A tyrosine in a loop, next to a helix studded with arginine and lysine, marks the site considered here on bacterial methylenetetrahydrofolate reductase. The binder is a nanobody of 121 residues.

Target sequence: MAAGADFVTTQLFLDNEDYFRFVDRARAAGVTVPILPGIMPVLSLKQARNFCGFCKARIPDALVRELEACGPDEEAQRKVGVSWAVRQAKGLVARGAPGYHVYILNKAESAVELFAALRA

Starting nanobody: QVQLVESGGGLVQAGGSLRLSCAASGRISSDYDMGWFRQAPGKEREFVAVVLLAYGDADYAHSVKGRFTISRDNAKNTVYLQMNSLKPEDTAVYYCAVLDYQGPGGVYKYWGQGTQVTVSS

Predicted structure:
Amino acid sequence: MAAGADFVTTQLFLDNEDYFRFVDRARAAGVTVPILPGIMPVLSLKQARNFCGFCKARIPDALVRELEACGPDEEAQRKVGVSWAVRQAKGLVARGAPGYHVYILNKAESAVELFAALRA
Amino acid sequence: QVQLVESGGGLVQAGGSLRLSCAASGRISSDYDMGWFRQAPGKEREFVAVVLLAYGDADYAHSVKGRFTISRDNAKNTVYLQMNSLKPEDTAVYYCAVLDYQGPGGVYKYWGQGTQVTVSS
Repeated sequence: MAAGADFVTTQLFLDNEDYFRFVDRARAAGVTVPILPGIMPVLSLKQARNFCGFCKARIPDALVRELEACGPDEEAQRKVGVSWAVRQAKGLVARGAPGYHVYILNKAESAVELFAALRA
Repeated sequence: QVQLVESGGGLVQAGGSLRLSCAASGRISSDYDMGWFRQAPGKEREFVAVVLLAYGDADYAHSVKGRFTISRDNAKNTVYLQMNSLKPEDTAVYYCAVLDYQGPGGVYKYWGQGTQVTVSS
């Protein structure tokens, strides 16, 4: 019997496939409530890597390449982070995730842009 | 209102290929996404593939990944599903659908009438 929560949230996933694999394992272990994936618009490649040892989300190669293509341009990297999160959120919904939870650690502007893009 | 018309279904031997098309009437916003679902007799409808119309990103069910490719032609309001290495278990009616993000969690709001794909062994 699940712990009585109406739903669970996951820690951060930057790759939707990692979330769906996690859900498959959770269902096999008897979890029946909705499982909401955690997503976050990263600010930069450096910030994304800094969370590696703490929160341990795998950074997809495609995201690394998009961030590297920006060079040192911090605003361009931030926009890539927002765009990635938008694409991630749309893909989660399209594959049947019940929704998503957005982690906002240090930049409200990115969260506002993300939600605006998903409402449009 | 958006209306979807699928085409390209048919009978094919195992190992063969088919290309499905889904033409949308009316204007589809780049904020909508399009996908393919299928339903075999006596089974629940299942997700096959989706393409994000604004971005071109595609995703697939595990059972078809590596064999099927979804693509788009925004100028023609059309998406395609290239199906290679077909297996008898791919036999189903294939439906095109448009994802509307304006509700909580999004909803596949518009559906085509379906096109039959039959894969013989």

Residues are numbered sequentially along each chain, not by an antibody scheme. Every structure and binding effect below is predicted by computer, and none is measured. Each round is compared with the reference, the best design so far.

Round 1 changes the binder's P to Y at position 104, in CDR3. The starting design has no reliable pose, so the proline has no contacts to report. What is the effect on affinity?

Result: Predicted affinity increases greatly, and this variant becomes the reference. The new tyrosine rests against target F115 and L118, and its backbone hydrogen-bonds to target Y100. The ring probably covers a hydrophobic patch, while removing proline frees the backbone and restores its amide hydrogen.

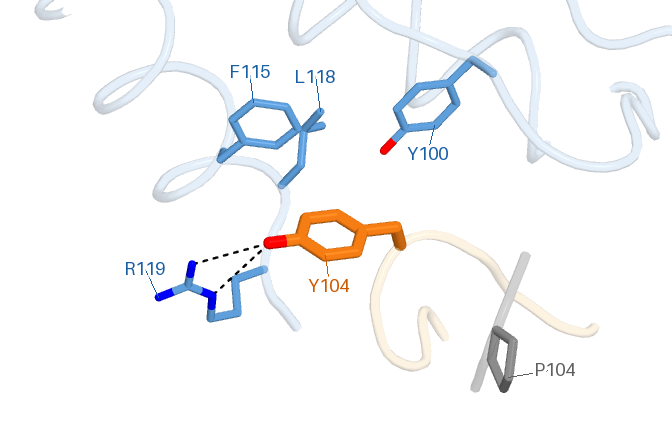
P to Y at position 104, with the old binder overlaid on the new pose, shows the old side chain in gray, the new in orange and target Y100, F115, L118 and R119 in blue. The close-ups each come from a single predicted structure, whose polar contacts are dashed; the text goes by what most predictions agree on, which may be fewer bonds.

Round 2 changes D to M at position 57, in CDR2. The aspartate lies against target R87 and forms a salt bridge with it. Does this weaken or strengthen binding?

Result: It weakens predicted binding, and the reference stands. Methionine still touches target R87 but cannot pair with its charge, and binder L52 loses contact with that arginine. The missing salt bridge is the likely cost.

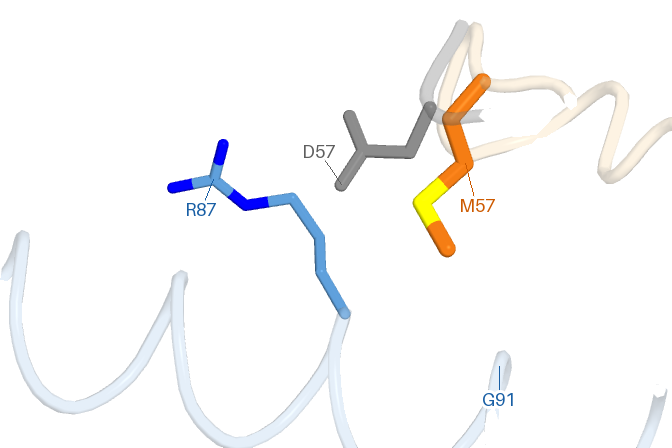
D to M at position 57 is shown with target R87 and G91.

Round 3 changes K to R at position 109, a CDR3 residue with no lasting target contact. If this variant were made, would it lose grip?

Result: No, its predicted grip stays about the same, and the change is not kept. Arginine finds no steady partner either, so this appears to be a neutral exchange of positive side chains.

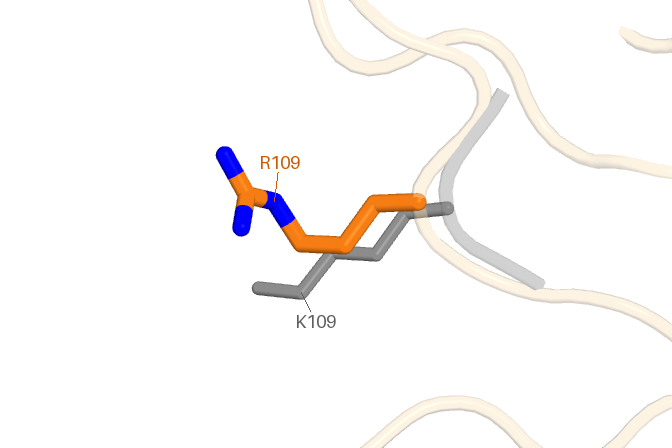
K to R at position 109 is shown with no target residue near enough to draw.

Round 4 changes G to Y at position 103, in CDR3. The glycine only grazes target L118, R119 and A120. How does affinity respond?

Result: Predicted affinity decreases sharply, and the change is dropped. The binder can no longer be placed reliably. There may be no room for a ring here, or the loop may need a backbone shape that glycine adopts most easily.

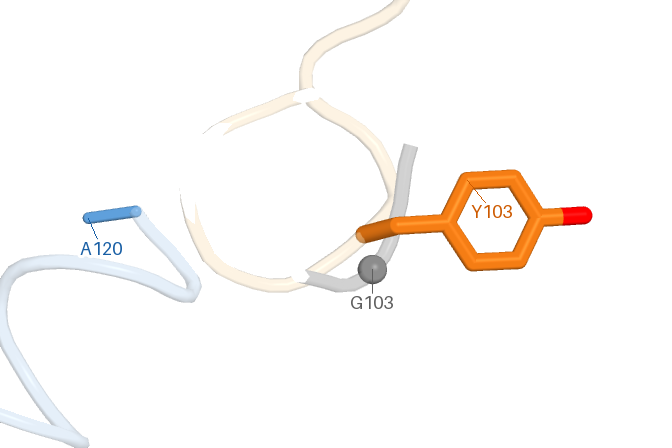
G to Y at position 103 is shown with target A120.

Round 5 changes L to K at position 52, in CDR2. The leucine nestles against target R87 and K90. Is binding weakened or strengthened?

Result: Modelled binding is much weaker, with no dependable pose, so leucine stays. Leucine can lie along the hydrocarbon stems of these two basic residues, whereas lysine probably brings a repelling positive charge.

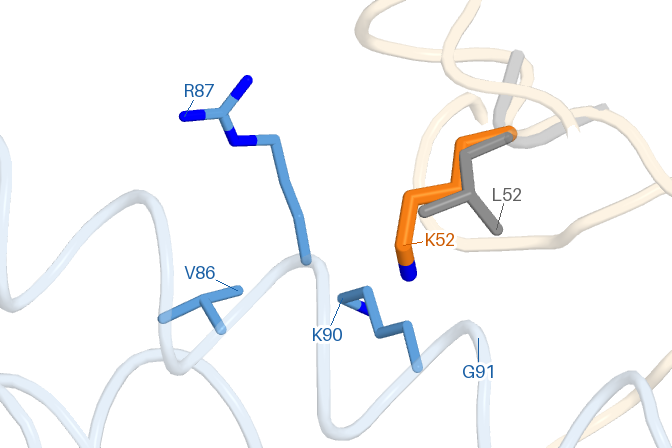
L to K at position 52 is overlaid on the earlier pose, with target V86, R87, K90 and G91.

Round 6 changes D to Y at position 31 (CDR1), D to E at position 59 (CDR2) and Y to F at position 101 (CDR3). Binder D31 brushes target K90, and binder D59 forms a salt bridge with target R95, near the like-charged target E17. Binder Y101 lies against target K90 and V93 and hydrogen-bonds to the K90 backbone. Would this variant lose grip?

Result: Yes, its predicted grip loosens greatly, no clear pose remains, and all three changes are discarded. Removing the tyrosine hydroxyl or lengthening the acid could disturb a polar contact, but the effects cannot be separated.

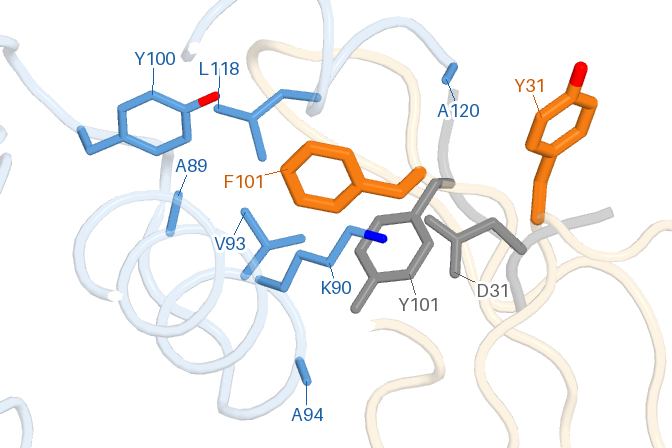
Y to F at position 101 and D to Y at position 31 are shown with target residues including K90, V93 and A94.

Round 7 changes D to N at position 57 and, in CDR3, L to I at position 99 and Y to S at position 108. Binder D57 pairs with target R87, and binder L99 touches target V93 and A94. Binder Y108 rests on that alanine and hydrogen-bonds to its backbone. What is the combined effect on affinity?

Result: Computed affinity falls steeply, and the reference is unchanged. The variant has no settled pose. Losing a charge pair and an aromatic contact together is a plausible cause, though no single change can be blamed.

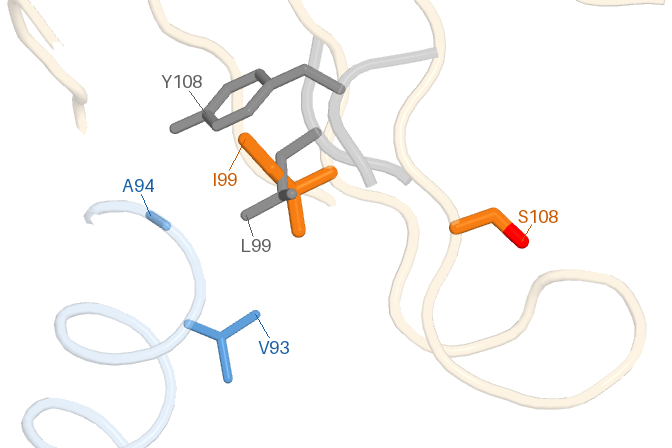
L to I at position 99 and Y to S at position 108 are shown with target V93 and A94.

Round 8 changes A to T at position 58, a CDR2 residue without a steady target contact. Does this weaken or strengthen binding?

Result: Neither; predicted binding is about steady, and alanine is retained. Threonine makes no lasting contact either. Binder L52 and D57 stop packing against target R87 while the salt bridge survives, which suggests that the charge pair matters more than close packing there.

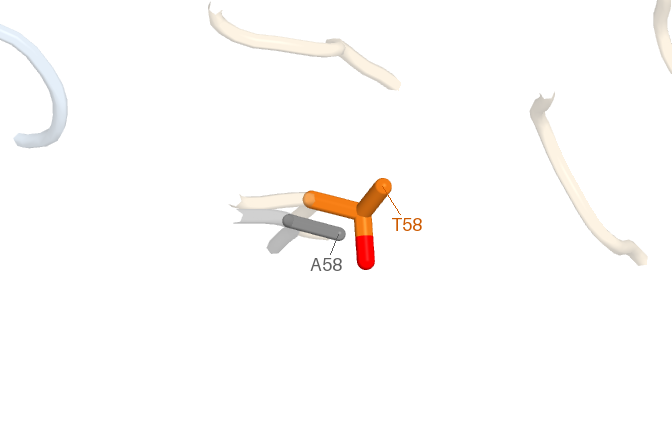
A to T at position 58 is shown with no target residue within drawing range.

Round 9 changes G to N at position 103, where glycine skims target L118, R119 and A120. If this variant were made, would its grip loosen?

Result: Yes, its modelled grip loosens, and glycine stays. Asparagine just reaches target R119. In CDR2, binder L52 and D57 lose their contacts with target R87, salt bridge included, so a side chain at 103 may shift how the whole binder sits.

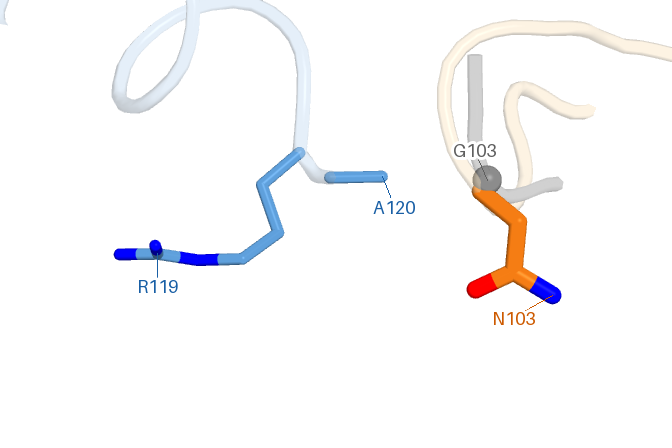
G to N at position 103 is shown with target R119 and A120.

Round 10 changes G to L at position 103, where glycine lightly touches the target's last three residues. What happens to affinity?

Result: Predicted affinity decreases greatly, and leucine is not kept. No trustworthy pose emerges. A hydrophobic side chain seems to meet the same limit of space or backbone shape as the earlier replacements.

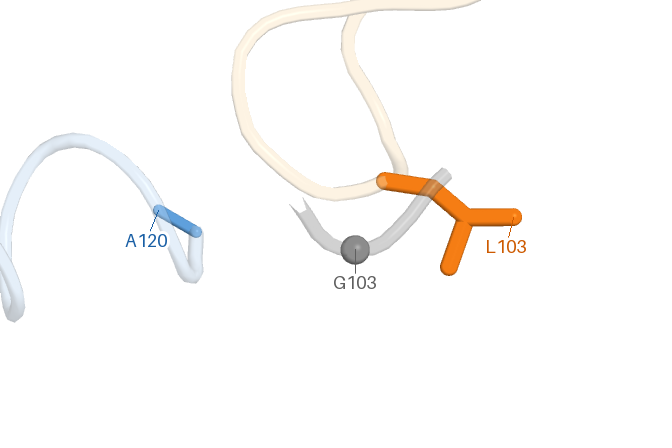
G to L at position 103 is shown with target A120.

Round 11 changes G to E at position 103, placing an acid where glycine grazes target R119 and its neighbours. Does binding weaken or strengthen?

Result: It is predicted to weaken severely, and the reference holds. The pose becomes uncertain. Any attraction to the arginine apparently fails to repay the loss of glycine's small size or flexibility.

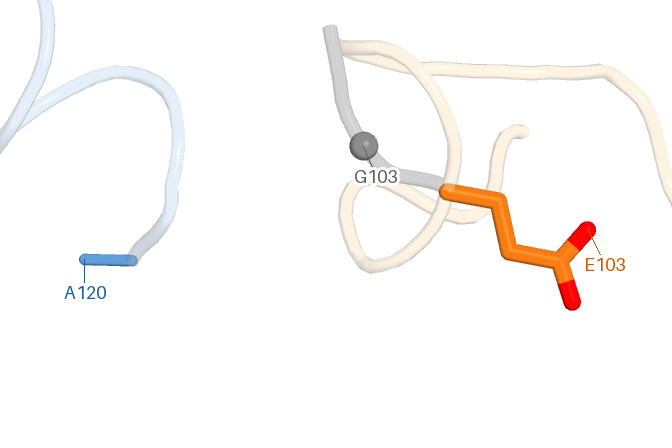
G to E at position 103 is shown with target A120.

Round 12 changes L to D at position 52, where leucine lies against the positively charged target R87 and K90. Would this variant lose grip?

Result: Yes, its expected grip is far looser, with no reliable placement, and the change is dropped. Since both charges fare badly here, the position probably needs nonpolar contact with the stems of those side chains.

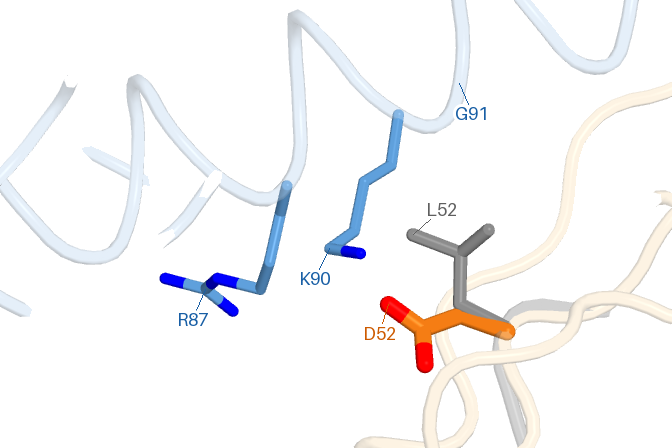
L to D at position 52 is overlaid on the earlier pose, with target R87, K90 and G91.

Round 13 changes D to E at position 31, V to I at position 50 (CDR2) and D to K at position 59. Binder D31 grazes target K90, binder V50 rests on target A94, and binder D59 pairs with target R95 near target E17. How is affinity affected?

Result: Computed affinity drops sharply, the pose is unresolved, and none of the changes is kept. Lysine might suit target E17, but it would face a like charge in target R95. That is a likely cause, although the other changes may contribute.

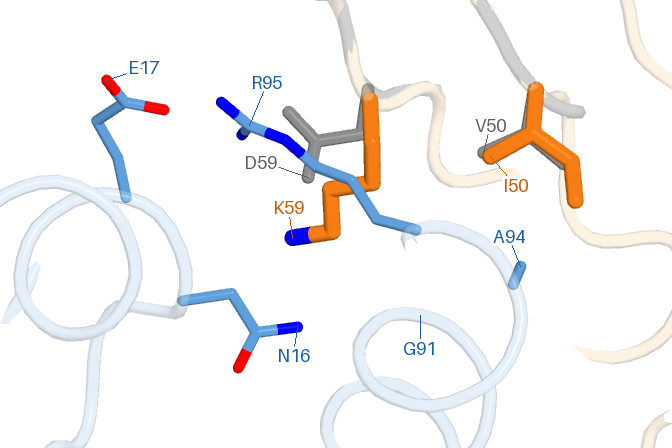
D to K at position 59 and V to I at position 50 are overlaid on the earlier pose, with target residues including E17, A94 and R95.

Round 14 changes D to G at position 31, G to S at position 103 and Y to N at position 104. Binder D31 brushes target K90, and binder G103 the end of the target chain. Binder Y104 covers target F115 and L118 and makes a backbone hydrogen bond to target Y100. Does this set weaken or strengthen binding?

Result: It greatly weakens predicted binding and is discarded. No convincing pose is found. Giving up both the glycine and the aromatic ring plausibly unseats CDR3, but their shares are unknown.

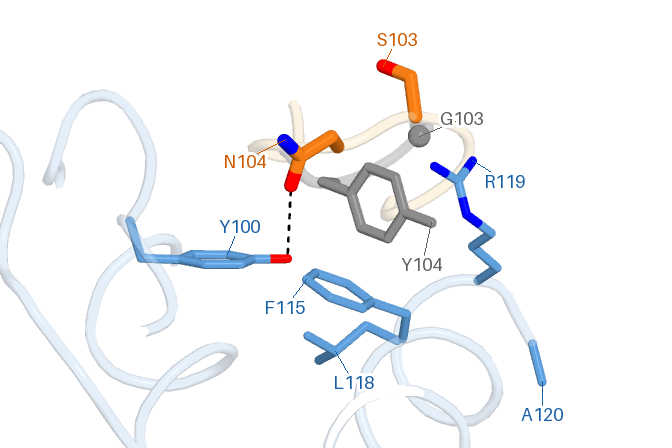
Y to N at position 104 and G to S at position 103 are shown with target Y100, F115, L118, R119 and A120.

Round 15 changes D to A at position 33, a CDR1 residue with no consistent target contact. If this variant were made, would it lose grip?

Result: No, its predicted grip tightens, and it becomes the reference. The alanine makes only a faint contact with target A94, too little to explain the gain. Removing an acid that is costly to bury beside a nonpolar surface may be what helps.

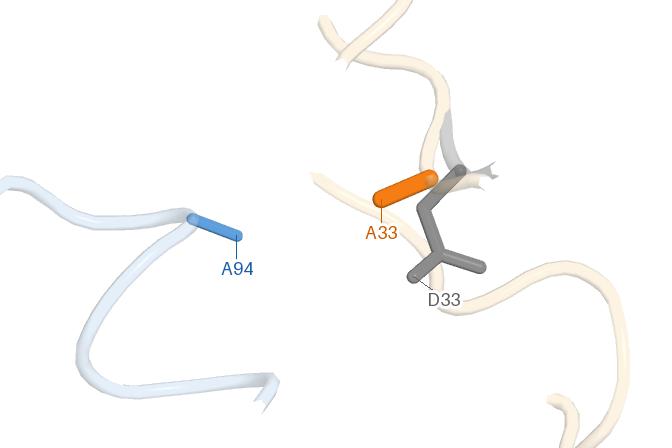
D to A at position 33 is shown with target A94.

Round 16 changes A to F at position 54 (CDR2), L to I at position 99 and D to R at position 100 (CDR3). Binder L99 touches target V93 and A94, while the other two have no steady contact. What is the effect on affinity?

Result: Predicted affinity increases, and all three changes enter the reference. Binder I99 touches only target A94, and binder F54 and R100 find no steady partners. Elsewhere, binder Y55 gains contact with target V86, and binder V107 with target V93. The backbone hydrogen bond to target Y100 passes from binder Y104 to G105, and binder Y108 lets go of target A94. The loops seem to resettle, and no one change can take the credit.

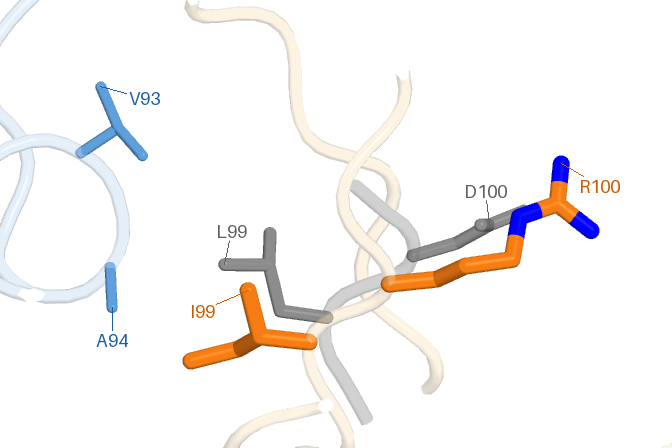
L to I at position 99 and D to R at position 100 are shown with target V93 and A94.

Round 17 changes D to N at position 59, Y to F at position 101 and G to F at position 103. Binder D59 pairs with target R95, binder Y101 touches target K90 and V93 and bonds to the K90 backbone, and binder G103 skims the target's end. Is binding weakened or strengthened?

Result: Modelled binding is far weaker, with no assured pose, and the reference stands. The ring at 103 could be enough, judging by the single changes there, and the lost charge and hydroxyl may add to the cost.

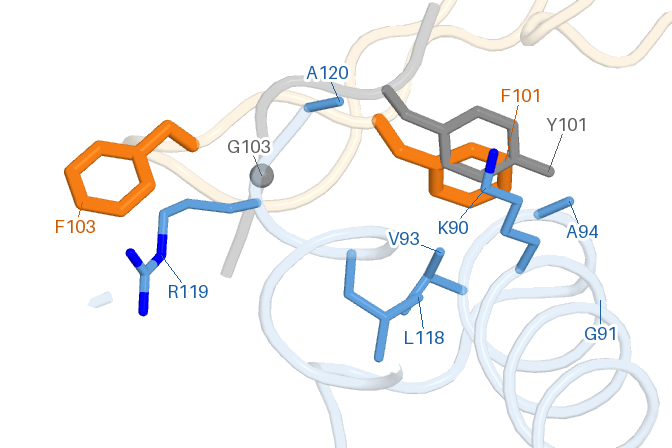
Y to F at position 101 and G to F at position 103 are overlaid on the earlier pose, with target residues including K90, V93 and A120.

Round 18 changes Y to L at position 101, G to E at position 103 and Y to R at position 104. Binder Y101 holds target K90 and V93, binder G103 grazes the target's end, and binder Y104 now rests on target R119. Would this variant lose grip?

Result: Yes, its predicted grip loosens greatly, and it is set aside. Leucine only brushes target V93 and L118, the two charged residues find no steady partners, and binder G105 loses its hydrogen bond to target Y100. Together the changes appear to lift this part of CDR3 away.

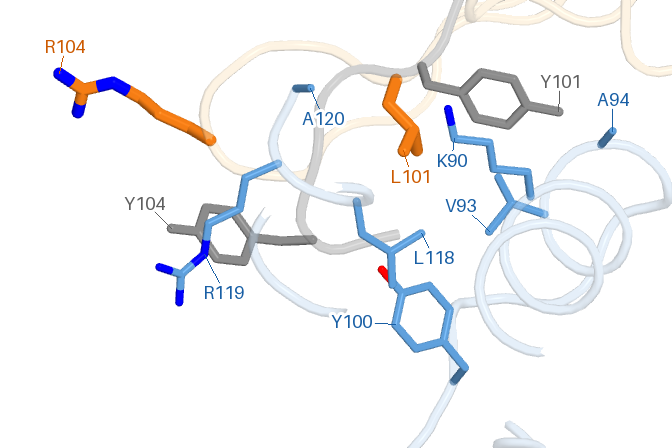
Y to L at position 101 and Y to R at position 104 are shown with target residues including K90, V93, Y100 and R119.

The best design is that of round 16, which has a confidently modelled interface and is predicted to bind far better than the start. Its new residues are A33, F54, I99, R100 and Y104.

Final nanobody: QVQLVESGGGLVQAGGSLRLSCAASGRISSDYAMGWFRQAPGKEREFVAVVLLFYGDADYAHSVKGRFTISRDNAKNTVYLQMNSLKPEDTAVYYCAVIRYQGYGGVYKYWGQGTQVTVSS

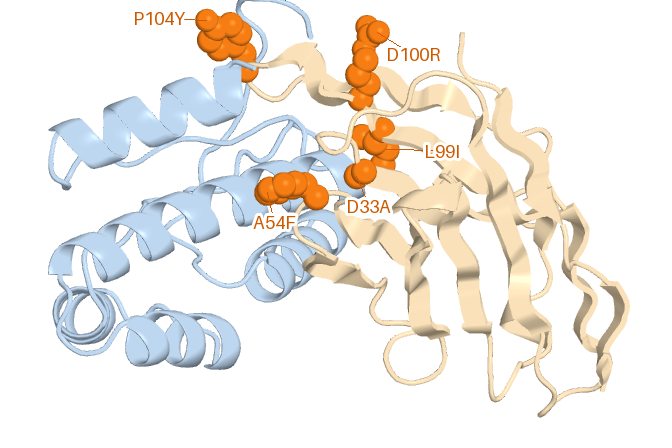
The final complex shows the target in pale blue and the binder in pale orange, with side chains that differ from the start as orange spheres.

The predictions favor a binder that meets the target's basic helix with both acids and nonpolar groups. Binder D57 and D59 pair with target R87 and R95, while binder L52 and Y55 between them cover target V86, R87 and K90. From the binder's framework, F47 and the Y60 backbone also engage target R95, and H62 rests on target R21.

In CDR3, they favor nonpolar side chains at 99 and 107 against target A94 and V93, and a tyrosine at 101 reaching the target K90 backbone, though none of these is tested alone. Single changes support glycine at 103 and tyrosine at 104, in a stretch whose backbone bonds to target Y100, as well as alanine over aspartate at 33 in CDR1. The predictions argue against replacing the glycine at 103, putting either charge at 52, or giving up the salt bridge at 57.